How can a helical protein hold a surface built largely from loops, where greasy side chains lie among charged groups and backbone atoms? Any polar group it buries gives up water and needs a new partner. That is the problem posed by this site on a DUF167 domain-containing protein from Thiorhodospira sibirica, and the binder is an 86-residue minibinder. Every structure and every verdict on binding here is computed, and none is measured.

Target sequence, possibly one domain of the protein: MNPNSTATAATPLPPFLVSRDAQMLLYIRVQPRASRDKIAGRFGERLKICITAPPVDGAANEHLLCFIARHCKVARRDVALLQGNSSRDKTIALPVTADFSALLAFA

Starting binder: NEVTISDIEAMLAEVRALLAQLRRALRQGSSREARQNLLVQLRARLQWIKVLMKGFRSDPSYRNLERQLERFVRIYKELMREDAQQ

Each candidate is made from, and compared with, the parent sequence, meaning the best design so far. Changes always refer to the binder.

## Candidate 1: position 40

What does V40T, in helix 2, do to the design?

Result: Computed binding goes down sharply, and the change is dropped. Val40 nestles against the target's Gln23, Met24, Val96 and Phe100, whereas the threonine version finds no reliable pose. Threonine has valine's shape with a hydroxyl replacing a methyl, so the likely cost is a polar group in mostly greasy surroundings.

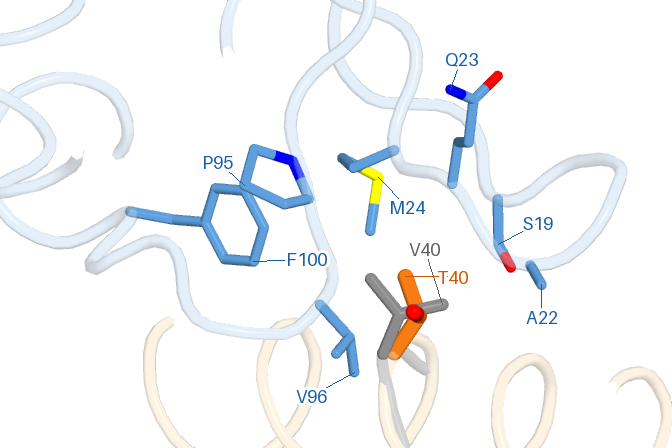
V40T laid onto the parent's pose near target Gln23, Met24, Val96 and Phe100, with the old side chain gray, the new one orange and target residues blue. Throughout, dashed lines are the polar contacts of just the one model drawn; the text follows the consensus of the predictions, so the two can differ.

## Candidate 2: position 36

How does Q36E, also in helix 2, fare?

Result: The change is predicted to be strongly deleterious. Gln36 only grazes the target's Ala22 and Val96, yet with glutamate the model cannot place the binder confidently. Size hardly differs, which suggests that a negative charge is unwelcome beside these nonpolar residues.

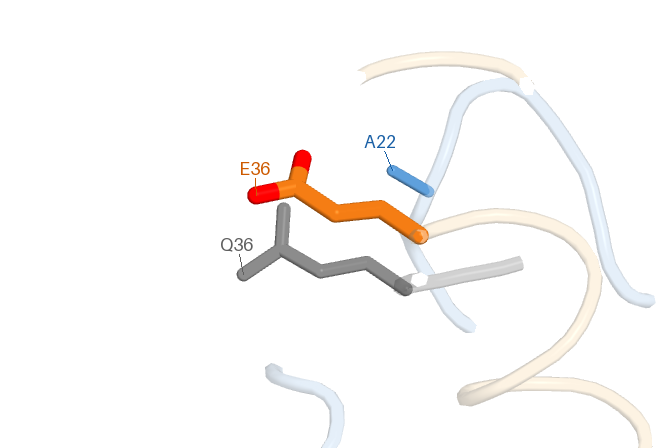
Q36E beside target Ala22.

## Candidate 3: positions 14 and 44

What happens when E14D in helix 1 joins A44R in helix 2?

Result: By the model, this candidate is far less likely to bind. In the parent, Glu14 brushes the target's Ala10, while Ala44 lies against its Leu13 and Phe100. No dependable complex emerges for the pair. A long, charged arginine plausibly crowds the snug space around alanine, but neither change is tested alone.

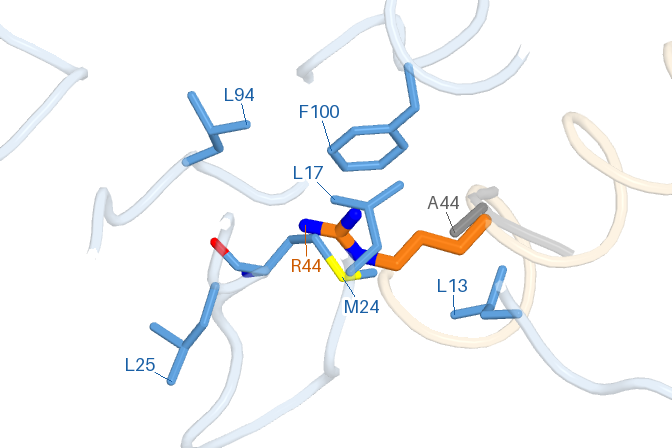
A44R laid onto the parent's pose near target Leu13, Met24 and Phe100.

## Candidate 4: position 37

What follows from N37E in helix 2?

Result: Computed binding falls steeply. Asn37 hydrogen-bonds to the target's Ser19 and rests on Ala22, but the variant has no convincing pose. Glutamate is longer, cannot donate a hydrogen bond and brings negative charge near the target's Asp21, any of which could be responsible.

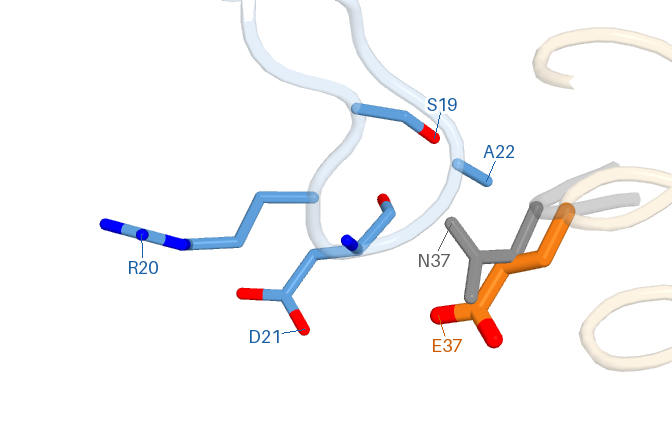
N37E with target Ser19, Arg20, Asp21 and Ala22.

## Candidate 5: position 11

How does the design respond to M11F in helix 1?

Result: The change is predicted to be severely damaging. Met11 leans on Thr11 of the target, and with phenylalanine the binder's placement becomes uncertain. Both side chains are hydrophobic, so a rigid ring may be unable to fit where flexible methionine does.

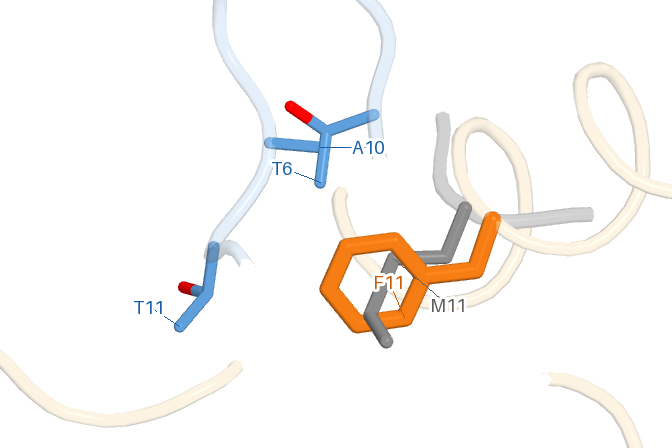
M11F near target Thr6, Ala10 and Thr11.

## Candidate 6: positions 14 and 76

What do E14R in helix 1 and Y76M in helix 3 do together?

Result: The model makes this candidate much less likely to bind. Glu14 has only a glancing contact with the target's Ala10, and Tyr76 has no steady one at all, yet the pair leaves no reliable pose. The contacts explain neither the loss nor which change causes it.

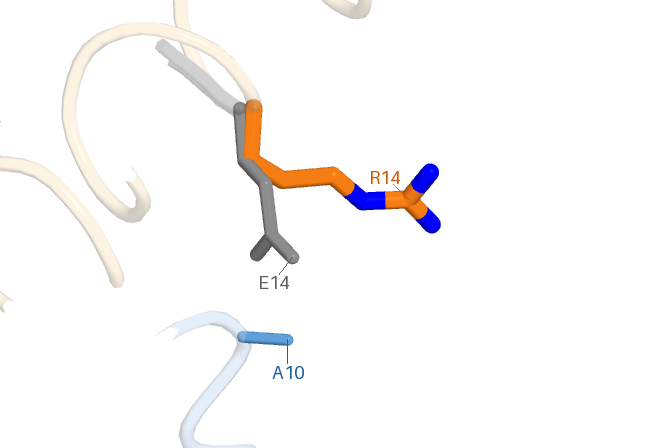
E14R beside target Ala10.

## Candidate 7: position 7

What is the effect of D7Y in helix 1?

Result: Computed binding drops a long way. Asp7 makes no lasting contact with the target in this parent, and the tyrosine version cannot be placed with confidence. No lost contact accounts for this, though the large ring might obstruct the target's nearby N-terminal loop.

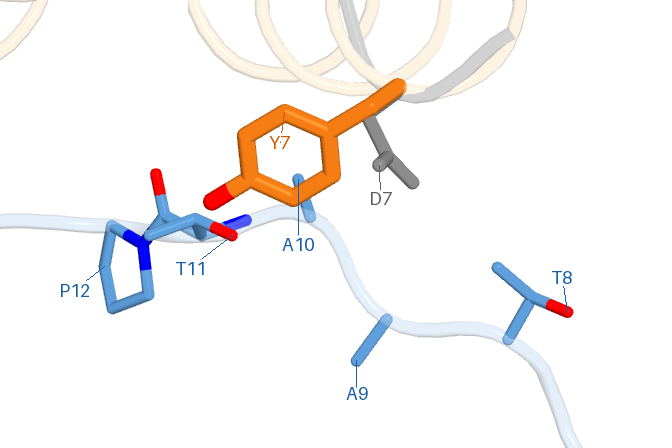
D7Y laid onto the parent's pose near target Thr8 through Pro12.

## Candidate 8: position 48

Where does W48V, in helix 2, leave the design?

Result: It is predicted to be highly deleterious, so the starting binder is still the parent sequence. Trp48 spans the target's Leu13, Pro14, Leu104 and Ala107, while the valine version settles into no clear pose. Valine is greasy too, but probably too small to bridge these two stretches of the target.

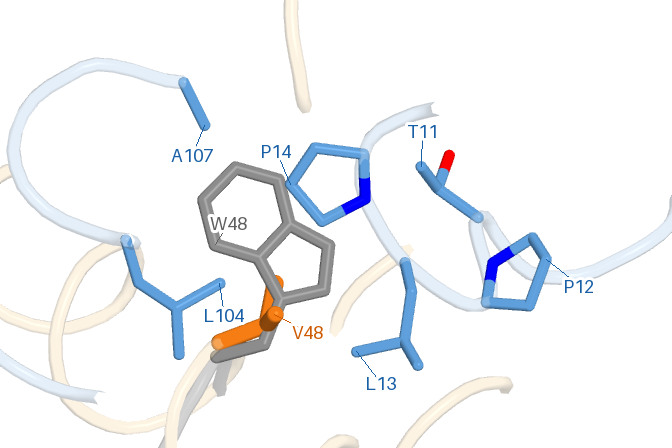
W48V laid onto the parent's pose near target Leu13, Pro14, Leu104 and Ala107.

## Candidate 9: position 43

What comes of R43K in helix 2?

Result: Computed binding goes up markedly, and this becomes the parent sequence. Arg43 hydrogen-bonds to the backbone of the target's Ala98 and lies against Ala98 and Phe100. Lys43 trades some of that packing for hydrogen bonds to the backbone of both Thr97 and Ala98. Its compact ammonium tip may suit the loop's carbonyl oxygens better than arginine's broad, flat group. Elsewhere, the binder's Met11 gains contact with the target's Pro12.

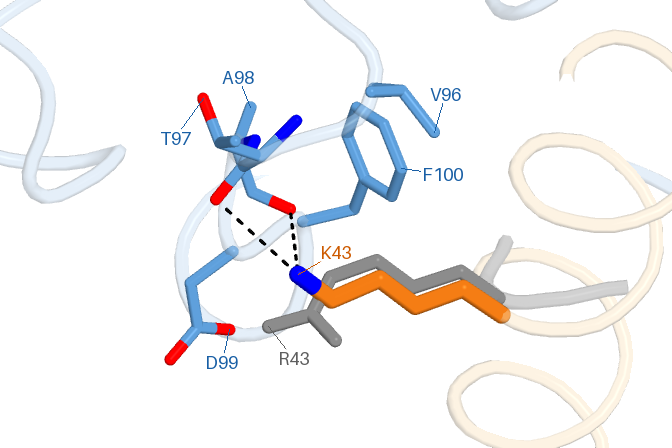
R43K with target Val96 through Phe100.

## Candidate 10: position 40

How does V40I, in helix 2, compare with the parent?

Result: The change is predicted to be beneficial and joins R43K in the parent sequence. Ile40 touches the same target residues as valine: Gln23, Met24, Val96 and Phe100. Its extra carbon probably fills the space more completely. Together with the threonine result, this points to a preference for nonpolar bulk.

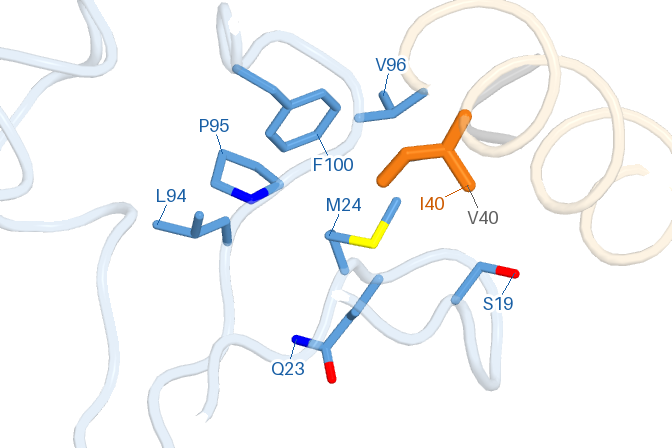
V40I among target Gln23, Met24, Val96 and Phe100.

## Candidate 11: position 33

What does E33Q do in helix 2?

Result: The change is predicted to be neutral and is not kept. Glu33 sits close to the like charge of the target's Asp21, whereas Gln33 just skims Asp21 and Ala22. Removing the repulsion brings no evident gain, perhaps because water already screens the two charges.

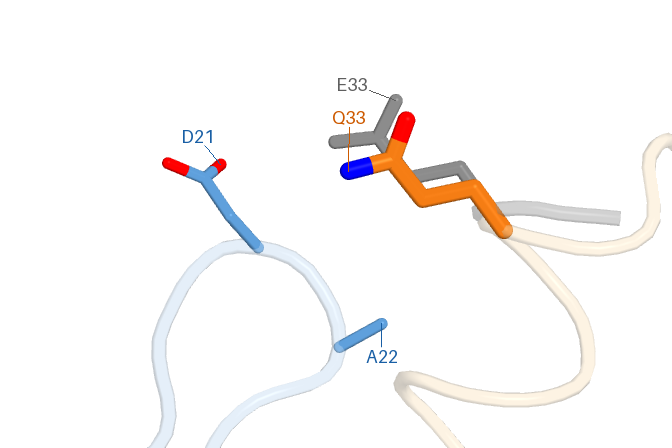
E33Q near target Asp21 and Ala22.

## Candidate 12: positions 7 and 41

How do D7W in helix 1 and Q41F in helix 2 fare as a pair?

Result: The pair is predicted to be very damaging. In the current parent, Asp7 rests against the target's Ala9 and Ala10, and Gln41 grazes its Ser19. With both aromatics present, no trustworthy pose appears. Crowding at position 7 would agree with the tyrosine result, but Phe41 could also contribute.

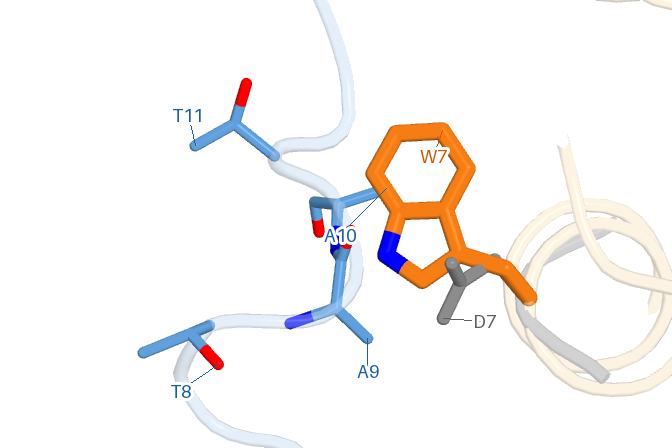
D7W laid onto the parent's pose near target Thr8 through Thr11.

## Candidate 13: position 6

What is the outcome of S6A in helix 1?

Result: Computed binding stays about level, and the parent sequence is retained. Neither serine nor alanine makes steady contact with the target, so losing the hydroxyl presumably matters little to the interface.

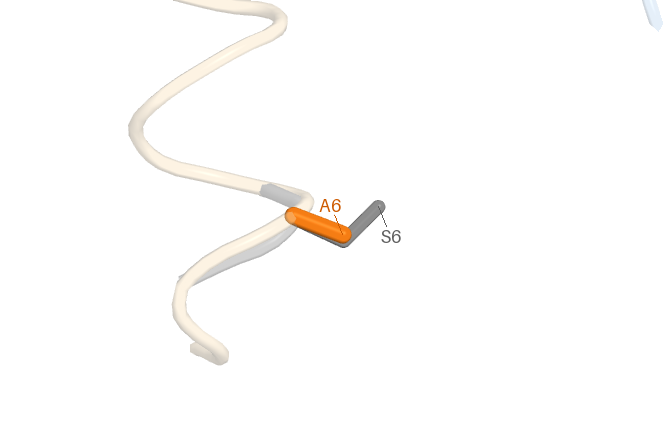
S6A, with no target residue close enough to be drawn.

## Candidate 14: positions 36 and 48

What happens with Q36L and W48Y together in helix 2?

Result: This candidate is more likely to bind, by the model, and both changes enter the parent sequence. Leu36 sits firmly on the target's Ala22, which glutamine only brushed. Tyr48 keeps tryptophan's partners, the target's Leu13, Pro14, Leu104 and Ala107. A nonpolar side chain may suit position 36, where glutamate fared badly, and tyrosine seems to retain the reach that valine lacked. Neither change can take the credit alone.

Other contacts shift too. The binder's Ala10 and Met11 gain packing against the target's Ala10 and Thr11, respectively, while its Lys43 and Arg45 lose the packing they had on the target's Phe100 and Pro12.

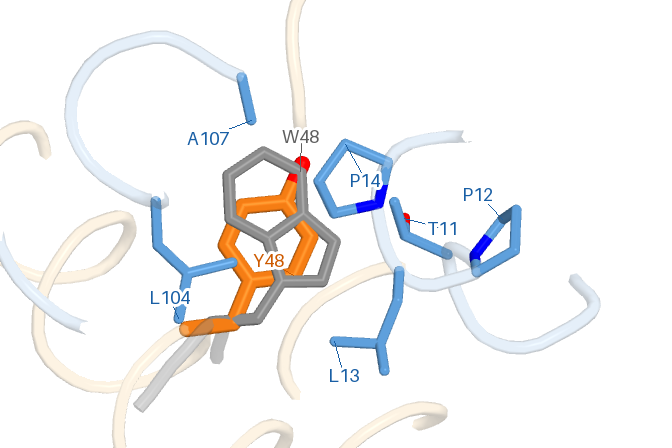
W48Y with target Leu13, Pro14, Leu104 and Ala107.

## Candidate 15: position 47

What does Q47N, in helix 2, mean for the design?

Result: Computed binding goes down heavily, and the change is set aside. Gln47 hydrogen-bonds to the target's Asp99 and to the backbone of Phe100, but the asparagine version has no assured pose. It carries the same amide on a chain one carbon shorter, which probably leaves those partners out of reach.

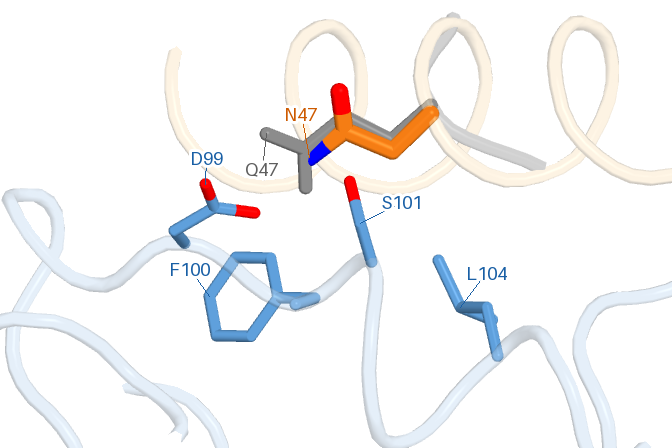
Q47N laid onto the parent's pose near target Asp99, Phe100, Ser101 and Leu104.

## Candidate 16: positions 14 and 47

How does E14L in helix 1 fare alongside Q47N in helix 2?

Result: The combination is predicted to be strongly deleterious and is not adopted. In the parent, Glu14 lies against the target's Ala10, and Gln47 bonds to its Asp99 and Phe100 backbone. The variant cannot be positioned reliably. Q47N alone already causes a large loss, so leucine offers no rescue and its own effect remains unknown.

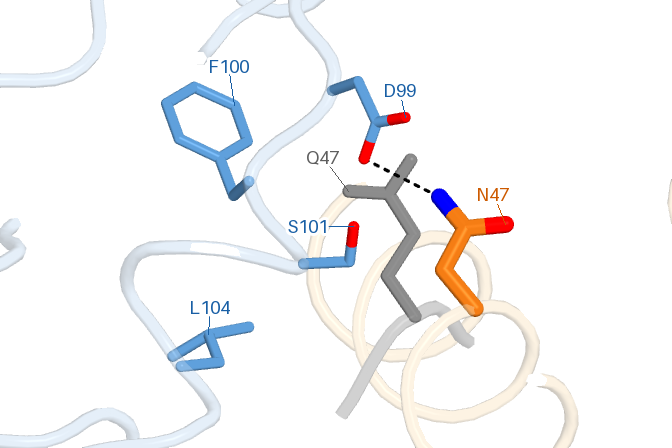
Q47N near target Asp99, Phe100, Ser101 and Leu104.

## The final design

The best design overall is candidate 14, which carries Q36L, V40I, R43K and W48Y. Its interface is modelled with confidence, and it is predicted to be far more likely to bind than the starting binder.

Final binder: NEVTISDIEAMLAEVRALLAQLRRALRQGSSREARLNLLIQLKARLQYIKVLMKGFRSDPSYRNLERQLERFVRIYKELMREDAQQ

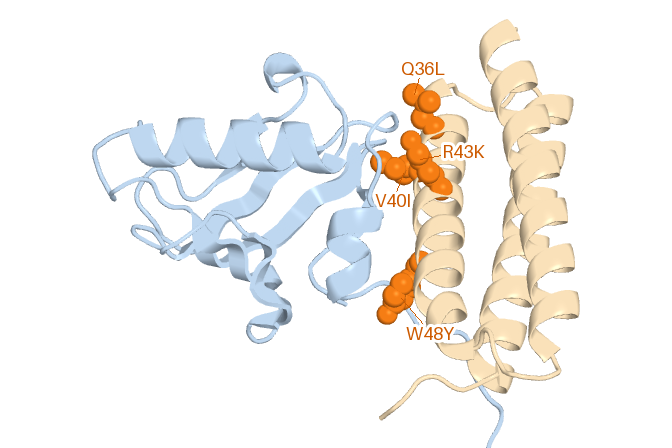
The whole final complex, with the target pale blue, the binder pale orange and the side chains that differ from the start as orange spheres.

## What this target wants

The predictions favor a nonpolar face on the binder's helix 2. Position 40 wants a branched hydrophobe, isoleucine over valine, against the target's Met24, Val96 and Phe100. Position 48 wants a large aromatic reaching from the target's Leu13 and Pro14 to Leu104 and Ala107. The binder's small Ala44 and its Val51 complete that face, though neither is tested alone, and Leu36 is favored in company with Tyr48.

Polar contacts appear to depend on exact shape and reach. The model prefers lysine at 43, which in the final design bonds to the backbone of the target's Val96, Thr97 and Ala98, and glutamine at 47 for the target's Asp99 and Phe100 backbone. On helix 1, it favors keeping Met11 against the target's N-terminal loop.

The predictions argue against threonine at 40, glutamate at 36 or 37, valine at 48, asparagine at 47 and aromatic rings at 7 or 11. Arginine at 44 is suspect, although it appears only in a pair. Alanine at 6 and glutamine at 33 are predicted to be tolerated without adding anything.